# Designing a nanobody against a Nocardioides anti-sigma factor

The target is an anti-sigma factor from Nocardioides: MTTLDDRSPAATTTAQVRMSVPADSAFVYVLRSTAASMAARLDFTLDDIEDLRIAVGEAAALLVASATPGADLECTFAVTPGEVNVTLSTPSDVPLAVVTDSFAWQVLTTLTTSCTSTHDAGFAVVNLQVNSILPPEPQGTVA

The starting nanobody, numbered sequentially like the target: DVQLVESGGGLVQPGGSLRLSCAASESITTRNTYAWYRQGPGEQRELVAVIFSKGRVLYADSVKGRFTISRDNAKNMVYLLMSNLRPEDTAVYYCNRFGGEPWGQGTQVTVSS

The two are predicted to dock like this:
Amino acid sequence: MTTLDDRSPAATTTAQVRMSVPADSAFVYVLRSTAASMAARLDFTLDDIEDLRIAVGEAAALLVASATPGADLECTFAVTPGEVNVTLSTPSDVPLAVVTDSFAWQVLTTLTTSCTSTHDAGFAVVNLQVNSILPPEPQGTVA
Amino acid sequence: DVQLVESGGGLVQPGGSLRLSCAASESITTRNTYAWYRQGPGEQRELVAVIFSKGRVLYADSVKGRFTISRDNAKNMVYLLMSNLRPEDTAVYYCNRFGGEPWGQGTQVTVSS
Repeated sequence: MTTLDDRSPAATTTAQVRMSVPADSAFVYVLRSTAASMAARLDFTLDDIEDLRIAVGEAAALLVASATPGADLECTFAVTPGEVNVTLSTPSDVPLAVVTDSFAWQVLTTLTTSCTSTHDAGFAVVNLQVNSILPPEPQGTVA
Repeated sequence: DVQLVESGGGLVQPGGSLRLSCAASESITTRNTYAWYRQGPGEQRELVAVIFSKGRVLYADSVKGRFTISRDNAKNMVYLLMSNLRPEDTAVYYCNRFGGEPWGQGTQVTVSS
């Protein structure tokens, strides 16, 4: 009786990867590589993939800087057609020192459709959304 | 793996202009993000300007409106046009991939009367 969840990209698919790395700058490259791999499934251009890699790297660096010693950085990549959502979180004893005037935050706002940061229940959290479907001209929609 | 060599520095008077160049030993592609950094006497190295893969740019507040970063992919070059220079812009300027290592030797810019 159970219907099979196809997860097909053609239907409404979400490809989701959840991973944990040490909250240490030495492991940020793993997150960037994963982001690139996820975006490649969405026909992101090579330039979009580079921008996503940079944004994920900057977000991870912000969280590594505020992480509790010995903590892990949790990352969830969720993709739908033309869109990547990345959620990063780490335990943090101090309010996330992500200020809107930091250079890293300026990079995030320049490269992403949306980015937010919160401090919730002892965790610092950053959410990124990147869309690749900014059409060159409207296709019956207003961009 | 790509070696970047900075040039174009020199001595200028306050209010003057310089154009710094960054040449790659191999082809620069549009997929890479490049940045200019600087390090003043006794100071930490700081980011000055970034040019992203799709050509968008970002500047440090201290140079915004005076500096322009650009690239020429056909010539494998990244540039920093510096205008209205001030004594506090005196530094060694470095070009690198954004977040990259190692560092080159840089090019010295000195702004003094």

All structures and effects here are a model's predictions, plausible but unconfirmed by experiment.

## The hydrophobic contacts of CDR2 and CDR3

What happens when the nanobody takes methionine in place of Phe52 and arginine in place of Phe98? Computed binding drops sharply, and no reliable complex emerges. Phe52 in CDR2 rests on the target's Val107, Thr110 and Leu111, and Phe98 in CDR3 on its Ile54 and Glu58. Flexible chains may replace those flat rings poorly.

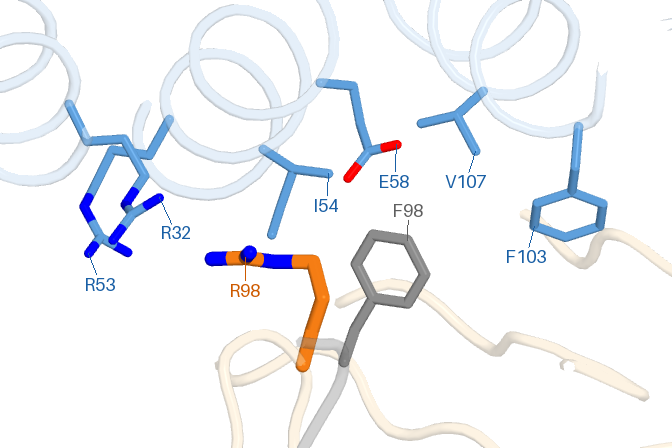
Arginine at nanobody position 98, overlaid on the parent's pose near the target's Ile54 and Glu58, with the old side chain gray, the new one orange and target residues blue. Each close-up shows one of several predicted models, with close polar atoms joined by dashes; the text counts only contacts that most of the models share.

How about phenylalanine in place of Leu58, with leucine in place of Phe98? The calculation strongly disfavors the pair and cannot settle on a pose. The nanobody's Leu58 fits against the target's Phe103, Gln106 and Val107. Both mutations keep a hydrophobic side chain, so shape probably matters at one or both sites.

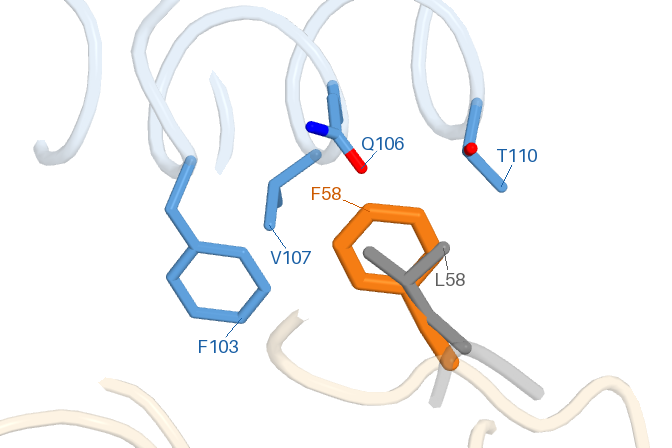
Phenylalanine at nanobody position 58, beside the target's Phe103, Gln106 and Val107.

What do threonine in place of Arg31, isoleucine in place of Leu58 and lysine in place of Tyr59 do? This candidate is predicted to bind more weakly. Thr31 still meets the target's Leu46, Ile58 keeps leucine's partners and adds the target's Thr110, and position 59 remains peripheral. These contacts do not explain the decline.

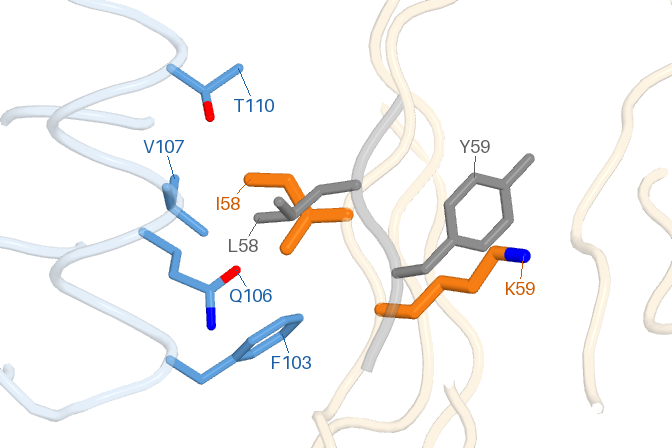
Isoleucine and lysine at nanobody positions 58 and 59, near the target's Phe103, Gln106 and Thr110.

And asparagine in place of Phe52, with leucine in place of Arg56? Computed binding falls steeply, leaving the pose uncertain. Asparagine is small and polar for the patch Phe52 covers. Leucine cannot reproduce Arg56's salt bridge to the target's Asp51 or its hydrogen bond to the target's Thr110 backbone. Either change could be responsible.

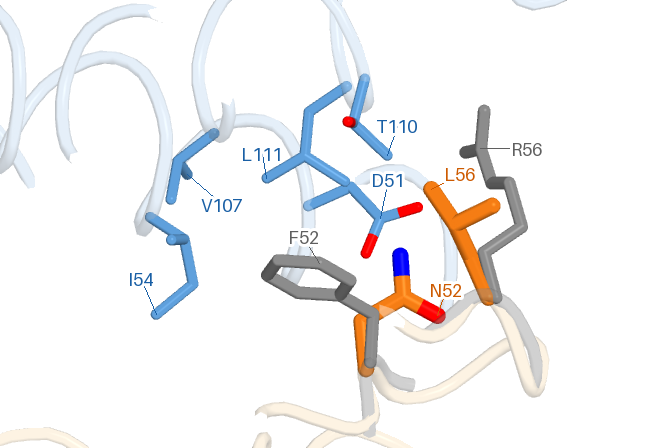
Asparagine and leucine at nanobody positions 52 and 56, overlaid on the parent's pose by the target's Asp51, Thr110 and Leu111.

## Along the acidic helix

How does the nanobody fare with lysine in place of Asn32, asparagine in place of Thr33 and methionine in place of Ser53? It is predicted to bind far more weakly, with no dependable pose. In CDR1, Asn32 only grazes the target's Glu50, but Thr33 hydrogen-bonds to it through both backbone and side chain. The nanobody's Ser53 sits against the target's Asp47. Longer side chains may crowd this close approach.

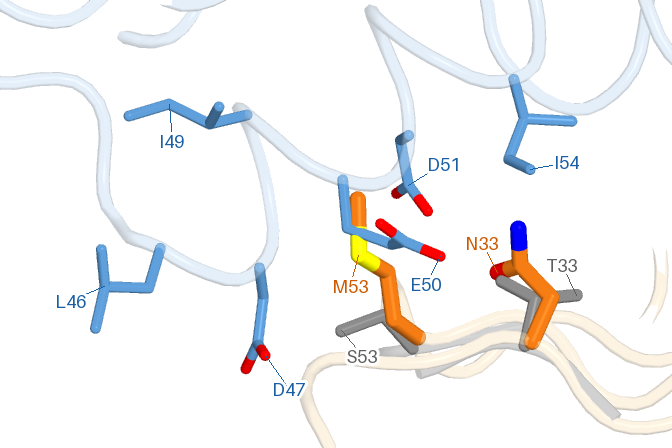
Asparagine and methionine at nanobody positions 33 and 53, overlaid on the parent's pose near the target's Asp47 and Glu50.

What about valine in place of Ser53 and tyrosine in place of Phe98? Computed binding goes up, and this candidate becomes the parent sequence. Val53 touches the target's Glu50 as well as Asp47. Tyr98 preserves the ring's packing, reaches the target's Val107 and adds a hydrogen bond to its Glu58, plausibly through the new hydroxyl. Either mutation, or both, may supply the gain.

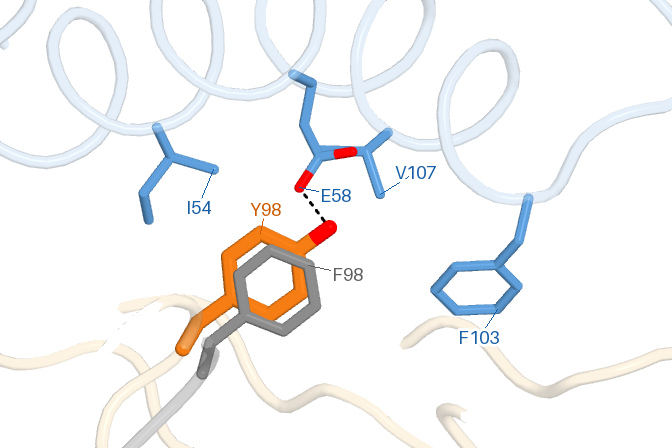
Tyrosine at nanobody position 98, with the target's Ile54, Glu58 and Val107.

## The patch around the target's Val107

What follows from valine in place of Phe52, tyrosine in place of Leu58, histidine in place of Tyr59 and valine in place of Tyr98? The combination is heavily disfavored by the calculation, which finds no convincing complex. The nanobody's Phe52, Leu58 and Tyr98 all touch the target's Val107, so reshaping them together probably disrupts that cluster.

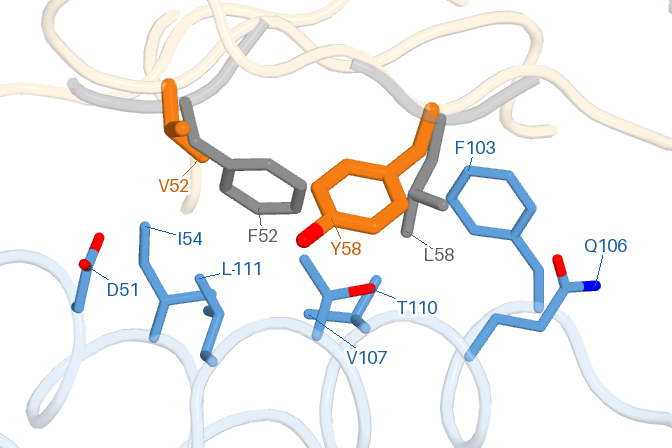
Valine and tyrosine at nanobody positions 52 and 58, overlaid on the parent's pose around the target's Phe103, Val107 and Leu111.

What if the nanobody has leucine in place of Phe52, tryptophan in place of Lys54 and lysine in place of Arg56? Predicted binding is much weaker, and the pose is unresolved. Besides losing the Phe52 ring, this candidate removes the charge through which Lys54 pairs with the target's Asp48 and Asp51. Lysine at 56 keeps the charge but offers fewer hydrogen-bond donors.

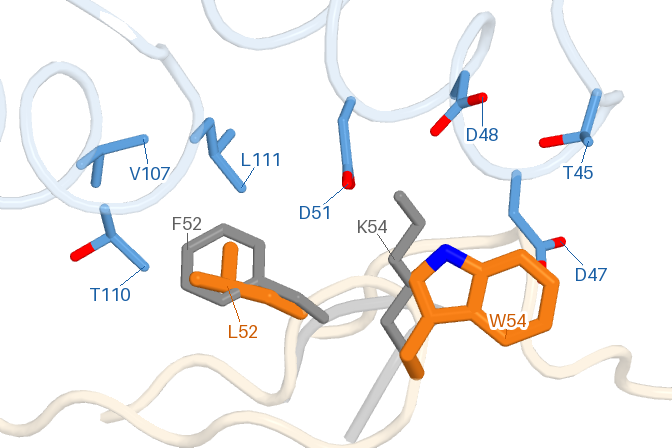
Leucine and tryptophan at nanobody positions 52 and 54, overlaid on the parent's pose near the target's Asp48, Asp51 and Leu111.

And tryptophan in place of Phe52, on its own? Computed binding plunges, with no trustworthy pose. This time the loss belongs to position 52. Tryptophan is still aromatic, but its double ring may be too large for the space by the target's Val107, Thr110 and Leu111.

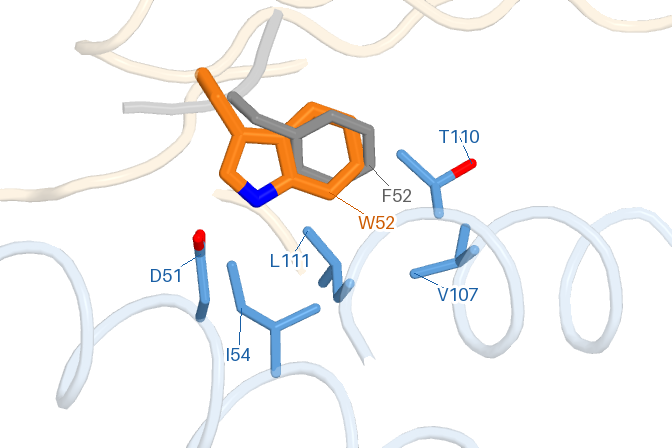
Tryptophan at nanobody position 52, overlaid on the parent's pose against the target's Val107, Thr110 and Leu111.

## Near the target's Leu46 and Asp47

What comes of phenylalanine in place of Arg31, leucine in place of Tyr59, tyrosine in place of Arg97 and asparagine in place of Tyr98? The calculation strongly disfavors this candidate and cannot place it reliably. The nanobody's Arg31 now forms a salt bridge with the target's Asp47, while Tyr59 and Arg97 make little contact. Losing Tyr98's packing and hydrogen bond is a plausible cause, though not an isolated one.

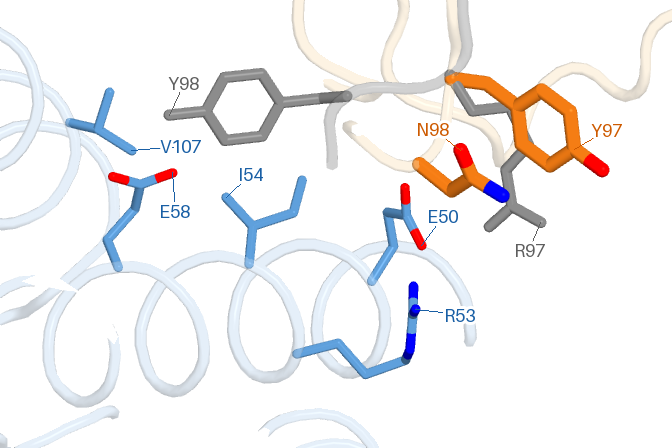
Tyrosine and asparagine at nanobody positions 97 and 98, overlaid on the parent's pose by the target's Arg53, Ile54 and Glu58.

How do lysine in place of Arg31, methionine in place of Val50 and alanine in place of Val53 compare? Computed binding goes down a long way. Lys31 loses the salt bridge and merely brushes the target's Asp47 and Glu50. Met50 still meets the target's Phe103, and Ala53 keeps valine's partners with less bulk. Looser contact may contribute, but the size of the drop is hard to explain.

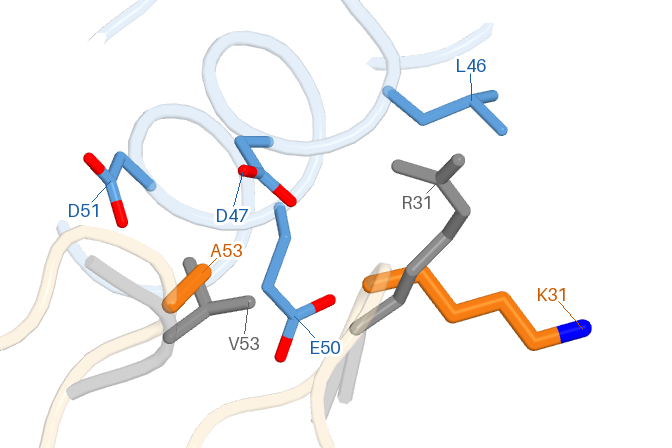
Lysine and alanine at nanobody positions 31 and 53, near the target's Asp47 and Glu50.

What does phenylalanine in place of Arg31 do alone? The nanobody is predicted to bind more tightly, and the mutation joins the parent sequence. It trades the salt bridge to the target's Asp47 for packing on Leu46. Exposed salt bridges compete with water, so covering a leucine may be worth more. The earlier loss involving Phe31 therefore probably came from the accompanying mutations.

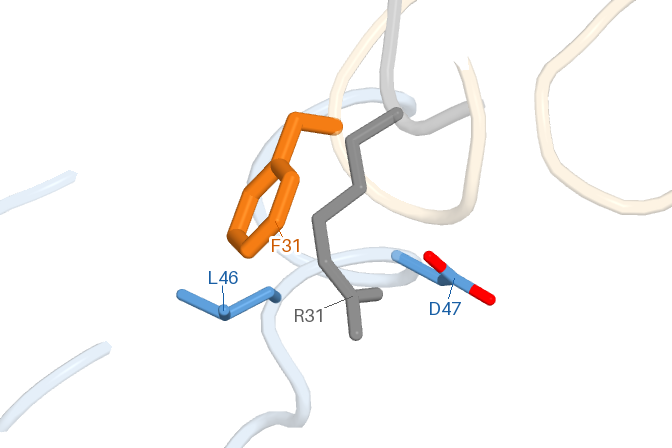
Phenylalanine at nanobody position 31, beside the target's Leu46 and Asp47.

What about tyrosine in place of Phe31, arginine in place of Asn32 and valine in place of Phe52? Computed binding collapses, and no credible pose remains. The nanobody's Phe52 now also touches the target's Ile54, and valine is probably too short to span that patch. The two CDR1 mutations cannot be judged separately.

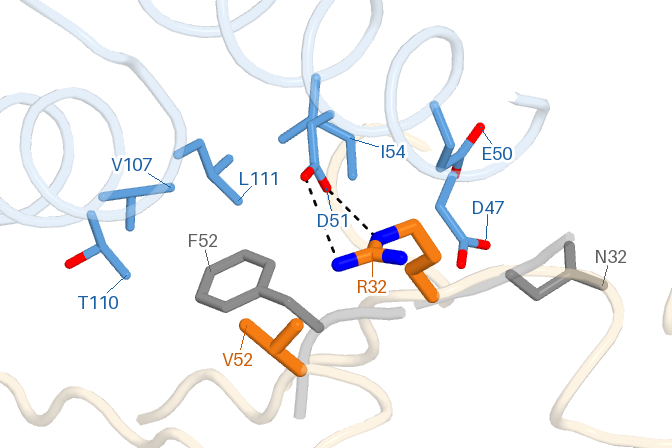
Arginine and valine at nanobody positions 32 and 52, overlaid on the parent's pose near the target's Glu50, Ile54 and Val107.

## Around the target's Glu50, Glu58 and Phe103

What is the effect of serine in place of Thr33, isoleucine in place of Tyr34, alanine in place of Arg56 and glutamine in place of Gly99? The calculation favors this candidate, the new parent sequence. Gln99 adds hydrogen bonds to the target's Arg32 and Glu58, a possible source of the gain. Ser33 keeps only the backbone bond to the target's Glu50, and position 34 has no lasting contact. Arg56 had already lost its salt bridge, so alanine gives up just some packing on the target's Thr110.

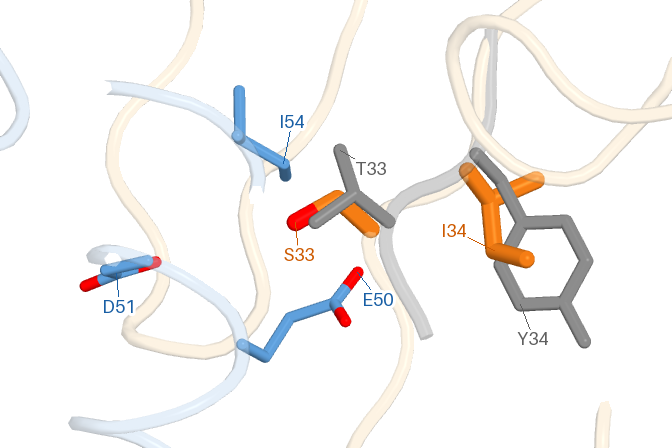
Serine and isoleucine at nanobody positions 33 and 34, with the target's Glu50 and Ile54.

And isoleucine in place of Thr29, tyrosine in place of Asn32 and glycine in place of Glu101? Computed binding goes up, and all three enter the parent sequence. None makes substantial contact, so the effect may come through loop shape. Elsewhere, the nanobody's Arg97 gains a salt bridge to the target's Glu50, despite nearing the like-charged Arg53, and Tyr98 gains a backbone hydrogen bond with that target arginine.

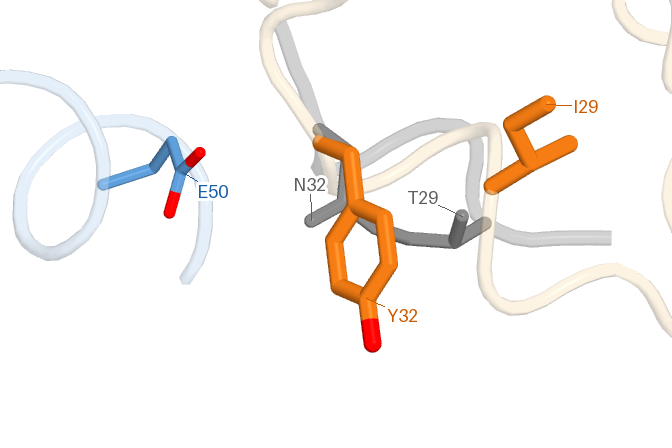
Isoleucine and tyrosine at nanobody positions 29 and 32, shown with the target's Glu50.

What happens with tyrosine in place of Ser33? The candidate is predicted to bind much more weakly and has no well-defined pose. The nanobody's backbone here hydrogen-bonds to the target's Glu50, an approach that probably leaves room for serine or threonine but not a ring.

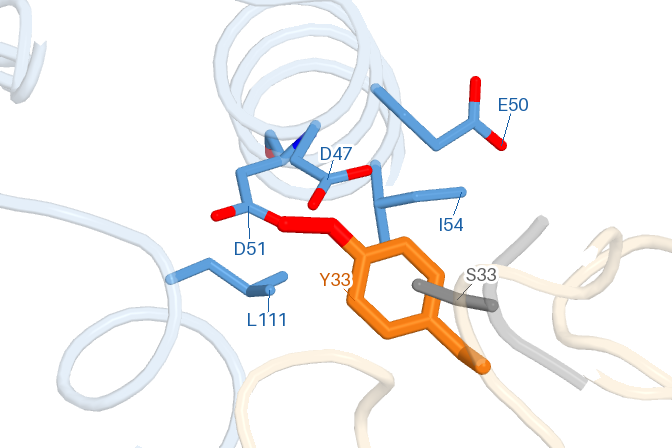
Tyrosine at nanobody position 33, overlaid on the parent's pose near the target's Glu50, Asp51 and Ile54.

How about leucine in place of Val50? Computed binding is essentially unchanged, and the parent sequence keeps valine. Both side chains rest on the target's Phe103, so the extra carbon seems to add little. The nanobody's Phe52 also loses touch with the target's Ile54.

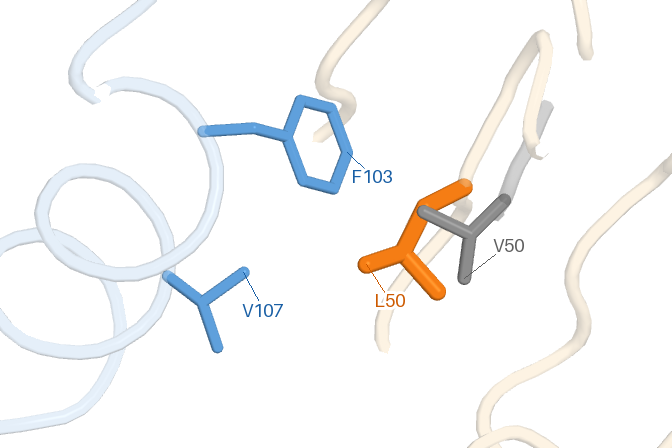
Leucine at nanobody position 50, beside the target's Phe103 and Val107.

## What the target wants

The best design, predicted to bind far more tightly than the starting nanobody, is: DVQLVESGGGLVQPGGSLRLSCAASESIITFYSIAWYRQGPGEQRELVAVIFVKGAVLYADSVKGRFTISRDNAKNMVYLLMSNLRPEDTAVYYCNRYQGGPWGQGTQVTVSS

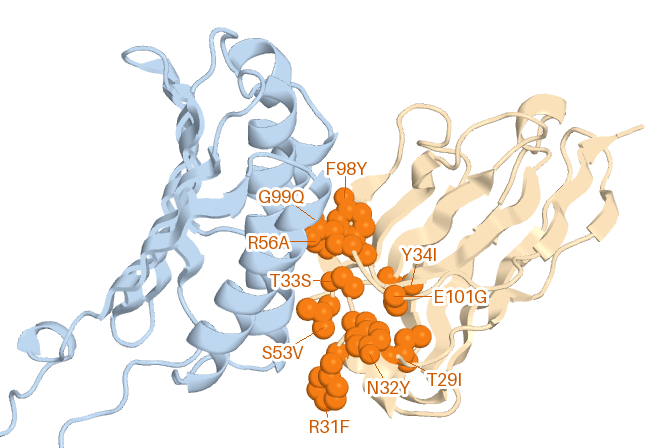
The final complex, with the target pale blue, the nanobody pale orange and side chains that differ from the start as orange spheres.

The predictions favor a closely fitted hydrophobic center. The nanobody's Phe52 covers the target's Ile54, Val107, Thr110 and Leu111, while its Leu47, Val50 and Leu58 gather around the target's Phe103. At the edge, phenylalanine at nanobody position 31 suits the target's Leu46.

Along the acidic helix, the favored nanobody has compact side chains at 33 and 53, with Lys54 pairing with the target's Asp48 and Asp51, and Arg97 with its Glu50. In CDR3, Tyr98 and Gln99 combine packing on the target's Ile54 with hydrogen bonds to its Glu58 and Arg53.

The calculations argue against tryptophan at nanobody position 52 and tyrosine at 33. Every other candidate that replaces Phe52 or Leu58, or removes the ring at 98, is also disfavored, though always with other mutations present.